# Minibinder variants against a cupin domain protein

The target was a cupin domain protein from Actinomycetes.

Target sequence: MGQGIPAVLPLVSTVVAEAFDRWSPPLHEDFEKNAHNGRVGSSLLAETASVRIWETRLGPGERIPVHRHVLDYVWIALTSGRARQHLGDGSSREIAYERGHTQRFRIAEGAFHLHDMRNIGEEVLSFLVIEEKAGPNEPLELTGAQRH

Starting binder: DPEAMEDSDLEVIRILLNKGDPRIAKEHFDQFMDNNDPGDFTKDEKAQVKQIRARVKKQLKELKAAEGLQPQ

Every structure and binding effect described here was computed, not measured.

## The first helix and the target's strands

The first candidate, Asp7Glu, ranked level with the starting design, which remained the incumbent, or best design so far. Neither acid, in the binder's first helix, kept a contact with the target. Binder Ala4 gained a backbone hydrogen bond to target Ser50, without evident benefit.

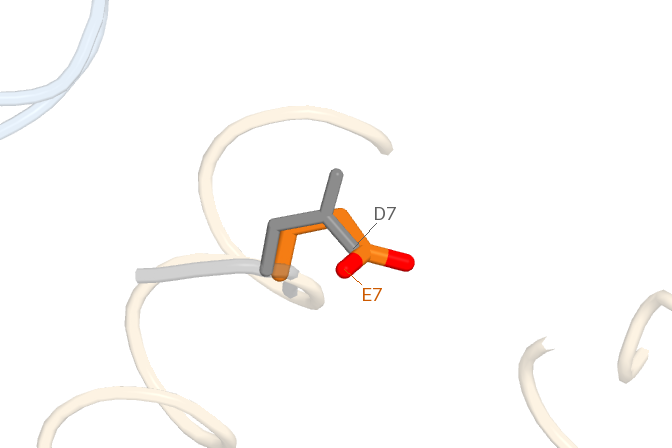
Asp7Glu, with the old side chain gray and the new one orange; target residues, blue in close-ups, are too distant to appear here. Each close-up shows one of several predicted models, with close polar atoms joined by dashes; the text counts only contacts that most of the models share.

Ser8Thr/Val12Arg was predicted to bind far more weakly. Binder Ser8 had hydrogen-bonded to target Thr48 and rested against Val51, while binder Val12 lay on the target's Ile53 and Ile130. The variant could not be placed reliably. Forcing a long, charged arginine against two isoleucines was the likelier cause, although threonine's extra methyl group was never tested alone.

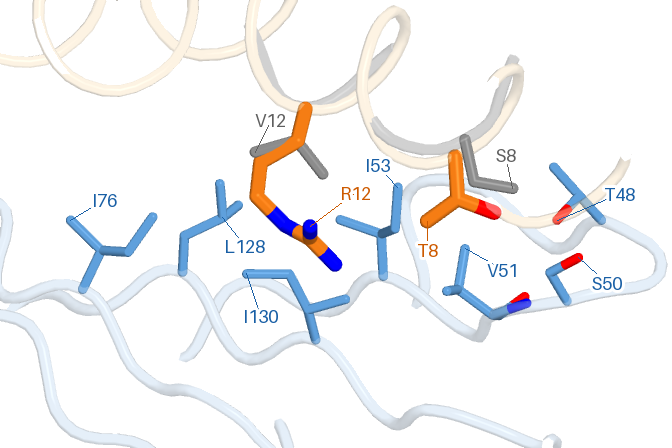
Ser8Thr/Val12Arg laid onto the incumbent's pose, with target Thr48, Val51, Ile53 and Ile130.

With Ala4Gln, the predicted effect was neutral. The alanine, early in the first helix, had only grazed target Ala49 and Ser50, and glutamine merely brushed Ser50. Its amide apparently found no useful partner.

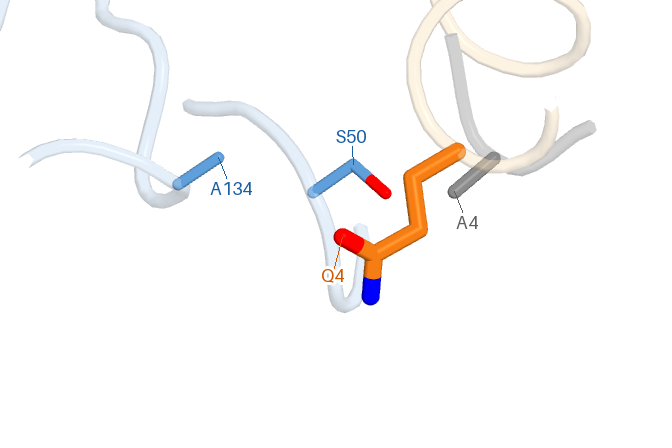
Ala4Gln near target Ser50 and Ala134, with the old binder laid onto the new pose.

Ile15Lys ranked far lower than the incumbent. The binder's isoleucine had nestled among Leu45, Ile53 and Leu128, a hydrophobic patch on the target's strands, and with lysine no dependable binding pose emerged. Burying a charge there would probably strip it of water without supplying a polar partner.

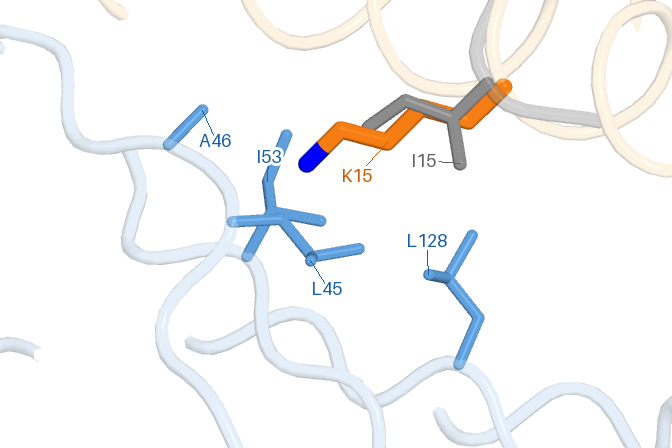
Ile15Lys superimposed on the incumbent's pose, among target Leu45, Ala46, Ile53 and Leu128.

## Around target Leu78 and Gly100

The modelled interaction got weaker with Ile24Val. Ile24, in the binder's second helix, had lain against Gly100 in a target loop, where the absence of a side chain allows a close approach to the backbone. Valine is one carbon smaller and may have fitted this surface less snugly, though the variant's placement was too uncertain to confirm that.

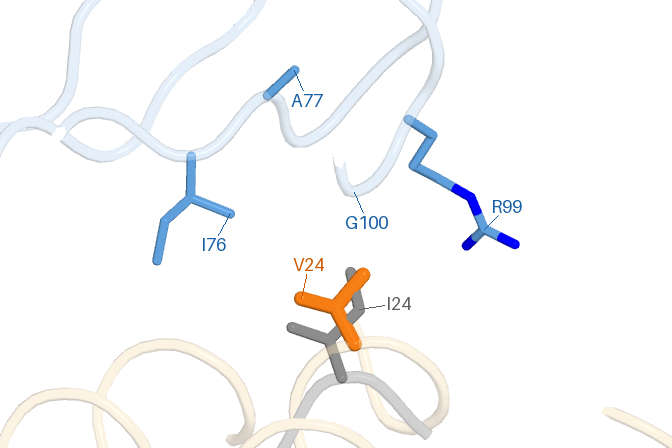
Ile24Val beside target Ile76, Ala77, Arg99 and Gly100.

Lys19Leu was less likely to bind, by the model. Late in the first helix, the lysine had formed a salt bridge with target Glu55 and leaned on target Leu78. Leucine offers hydrocarbon but no charge, so loss of the salt bridge was a plausible explanation. The new contacts could not be established.

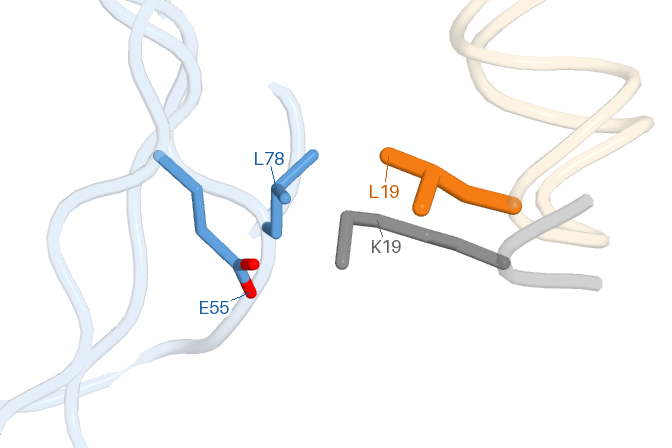
Lys19Leu with target Glu55 and Leu78.

For Leu16Tyr, the predicted effect was strongly negative. Leu16, in the binder's first helix, had met target Leu128, and the tyrosine variant had no well-defined pose. A larger, rigid ring tipped with a hydroxyl may not have fitted a space suited to leucine.

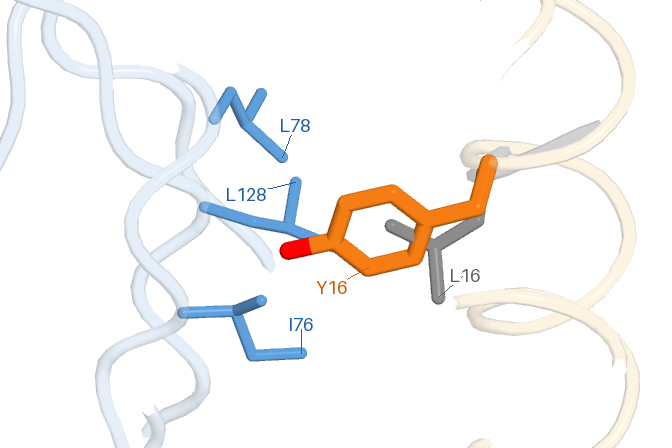
Leu16Tyr laid onto the incumbent's pose, facing target Ile76, Leu78 and Leu128.

## The binder's amino terminus

Asp1Asn left the modelled interaction essentially unchanged. The binder's first residue made no lasting target contact, whether charged or neutral. The backbone hydrogen bond from binder Ala4 to target Ser50 appeared again, and again brought no clear advantage.

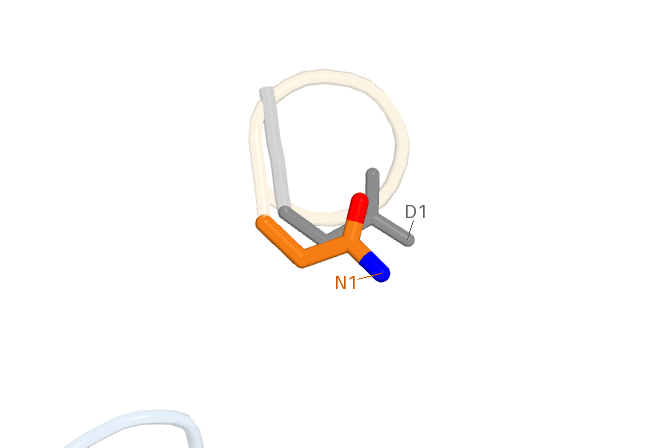
Asp1Asn, with the old binder laid onto the new pose and no target residue close enough to draw.

Ala4Tyr ranked about the same as the incumbent, which was still the starting design. Alanine's glancing contact with target Ala49 and Ser50 was lost, and tyrosine formed nothing steady in its place. The ring that had been so costly at binder position 16 was tolerated here, presumably because it could remain in solvent.

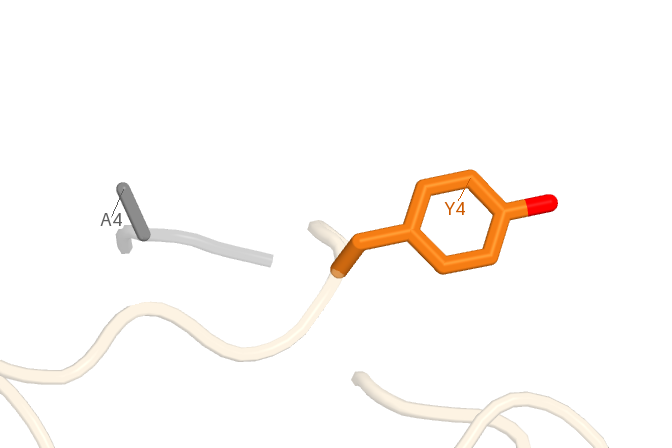
Ala4Tyr, with the old binder overlaid on the new pose and no target residue in range.

## The target's Arg99 loop and its surroundings

By the model, Ile24Arg was much less likely to bind. Isoleucine had covered target Gly100, whereas the arginine variant had no trustworthy pose. Together with the valine result, this suggested a site particular about size and shape. Repulsion from nearby target Arg99 may have added to the cost.

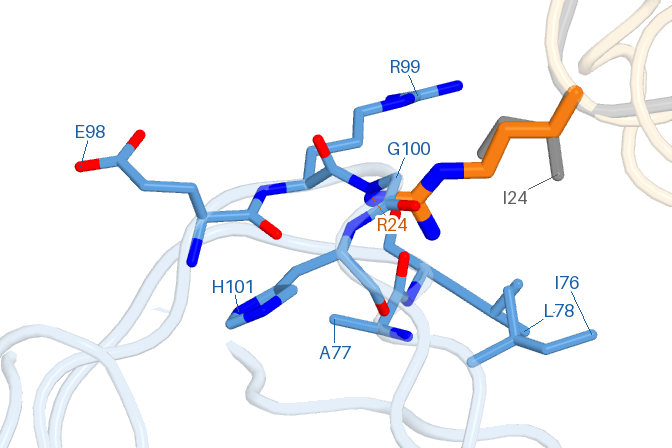
Ile24Arg placed on the incumbent's pose, with target Leu78, Glu98, Arg99, Gly100 and His101.

Asp21His/Glu27Lys was predicted to bind far more tightly and became the incumbent. In the loop between the binder's helices, Asp21 had formed a salt bridge with target Arg99; histidine instead settled against target Leu78. In the second helix, Glu27 had lacked a steady partner, whereas lysine donated a hydrogen bond to the backbone of target Gly100.

The binder also shifted on the target. Exposed salt bridges often contribute little because water competes for both charges, so trading one for packing and a backbone hydrogen bond could have been favorable. Since the mutations came together, neither could be given the credit alone.

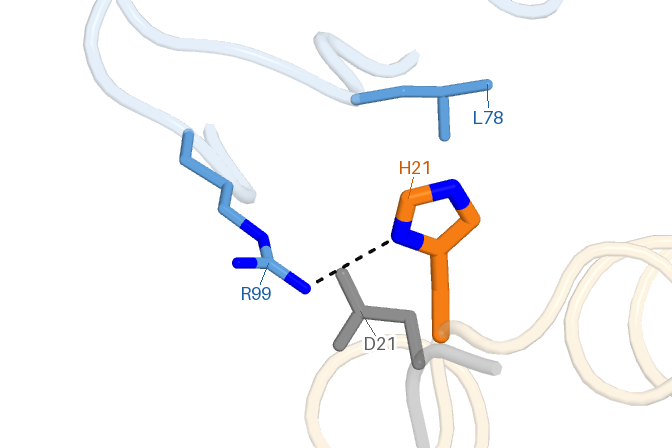
The Asp21His mutation, with target Leu78 and Arg99.

## Along both helices

Asp9Ala, made on this new incumbent, had no appreciable predicted effect and was not kept. Neither side chain engaged the target. Successive helical residues point about a hundred degrees apart, which probably explained why binder position 9 could change freely right beside the contacting Ser8.

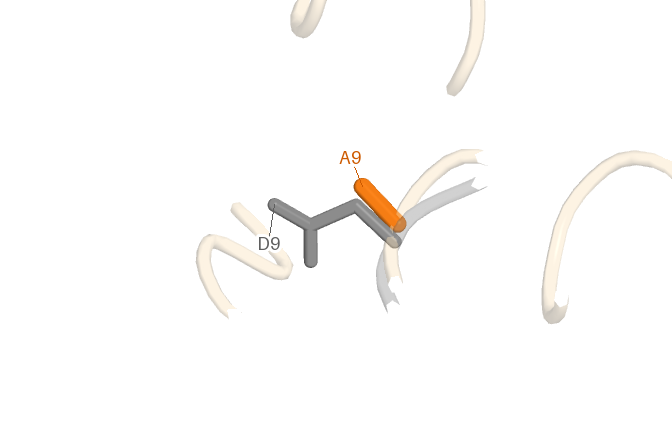
Asp9Ala, with no target residue near enough to be shown.

His28Ile made the modelled interaction much weaker. From the second helix, the histidine had pressed against target Ile76 and Thr102 and hydrogen-bonded to the latter. The variant's position on the target was unresolved. Isoleucine has neither a flat ring nor hydrogen-bonding nitrogens, and this partly polar site may have needed either or both.

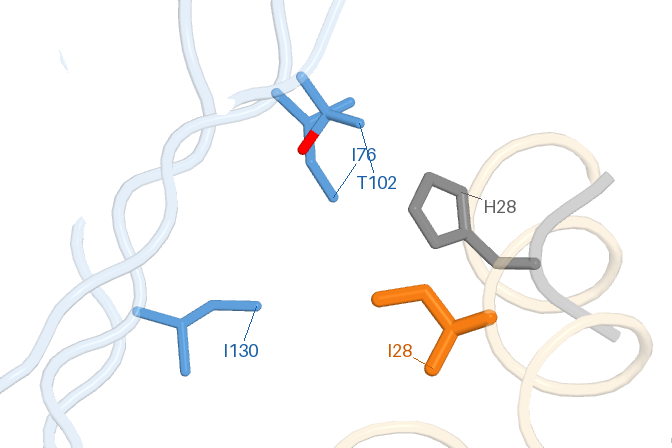
His28Ile opposite target Ile76, Thr102 and Ile130.

Glu11Leu ranked higher and was carried forward. Both the old and the new side chain, in the first helix, lay against target Ile53, so the partner stayed the same while the chemistry changed. Leucine probably matched that nonpolar surface better and avoided holding a carboxylate at its edge.

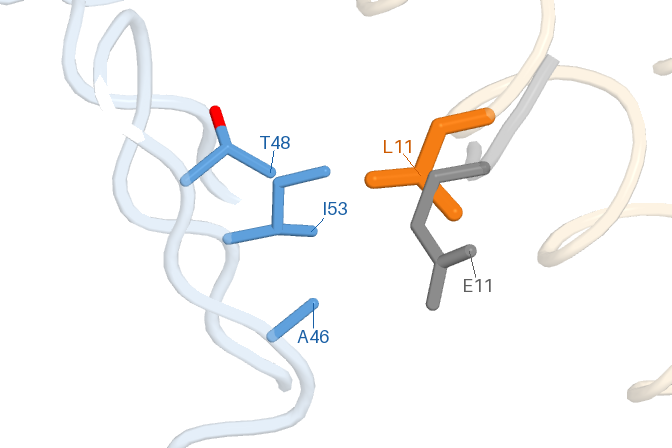
Glu11Leu alongside target Ala46, Thr48 and Ile53.

With Ala4His, the model found binding about as likely as before, and the incumbent stood. Histidine, like alanine, only skimmed target Ser50. An amide, a phenol and an imidazole had now all made little difference, suggesting that binder position 4 was peripheral.

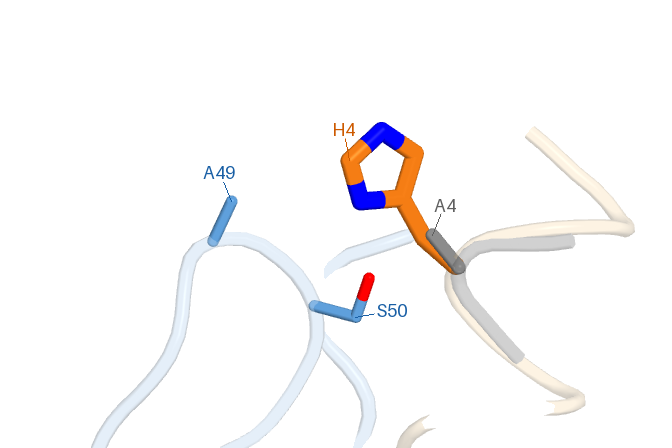
Ala4His next to target Ala49 and Ser50.

The predicted effect of His21Met/Phe32Ser was negative. Methionine preserved the binder loop's contact with target Leu78, and position 32 in the second helix had no stable target contact before or after. The contacts therefore did not explain the loss. Methionine may have fitted less well, or removing phenylalanine may have loosened the binder's own fold; this candidate could not separate the two.

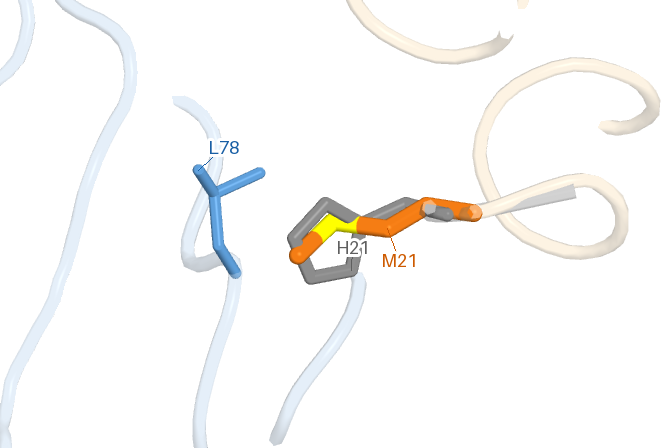
The His21Met mutation, with target Leu78.

Glu6Arg strengthened the modelled interaction and joined the incumbent. Neither residue at this first-helix position held on to the target, although binder Ile24 gained a contact with target Arg99. The cause remained unclear, with altered overall charge or a small adjustment of the helices among the possibilities.

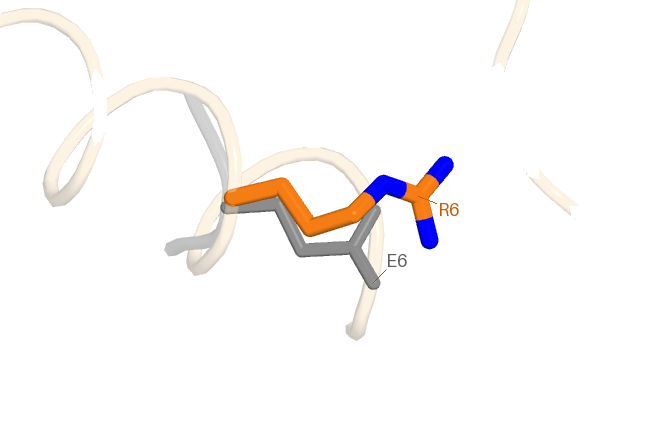
Glu6Arg, with no target residue within drawing distance.

Ile24Tyr was predicted to bind much more weakly. Isoleucine had touched target Leu78, Arg99 and Gly100. Tyrosine kept the Arg99 and Gly100 contacts and added a hydrogen bond to the Gly100 backbone, but lost Leu78. Elsewhere, binder Lys19 no longer packed against target Glu55, nor binder His28 against target Thr102. The bulky ring apparently disturbed the surrounding fit by more than a new hydrogen bond could repay.

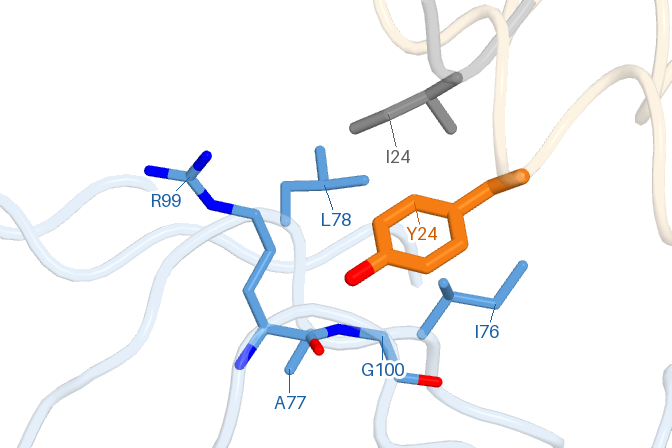
Ile24Tyr with target Ile76, Ala77, Leu78, Arg99 and Gly100.

## The whole interface

The best design overall carried Glu6Arg/Glu11Leu/Asp21His/Glu27Lys and ranked far higher than the start.

Final binder: DPEAMRDSDLLVIRILLNKGHPRIAKKHFDQFMDNNDPGDFTKDEKAQVKQIRARVKKQLKELKAAEGLQPQ

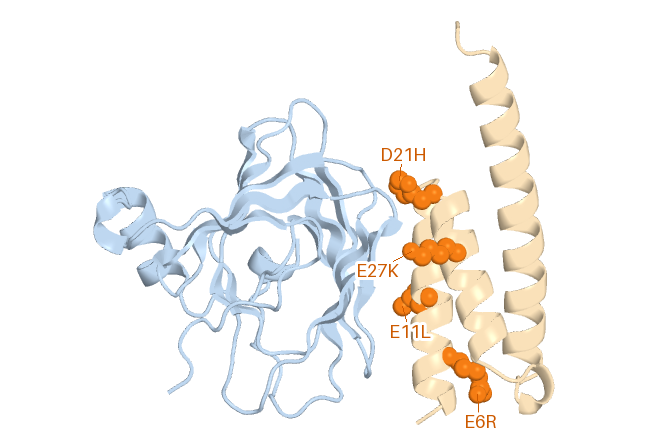
The final complex, with the target pale blue, the binder pale orange and the side chains that differ from the start as orange spheres.

On the binder's first helix, the predictions favored an aliphatic face of Leu11, Val12, Ile15 and Leu16, covering target Ile53, Leu128 and Ile130. It was flanked by the small Ser8 against target Val51 and the positively charged Lys19 paired with target Glu55.

In the binder's loop and second helix, they favored isoleucine at position 24 against target Leu78, Arg99 and Gly100, and histidine at 28 for packing on target Ile76 and hydrogen bonding to Thr102. His21 and Lys27 were favored as a pair, reaching target Leu78 and the Gly100 backbone. Binder Arg6 was preferred without a direct contact, while positions 1, 4, 7 and 9 were indifferent to the changes tried.

The changes to avoid, by these predictions, were a positive charge at binder position 15 and probably 12, a bulky ring at 16, loss of the charge at 19, a purely aliphatic replacement at 28, and anything smaller or much larger than isoleucine at 24.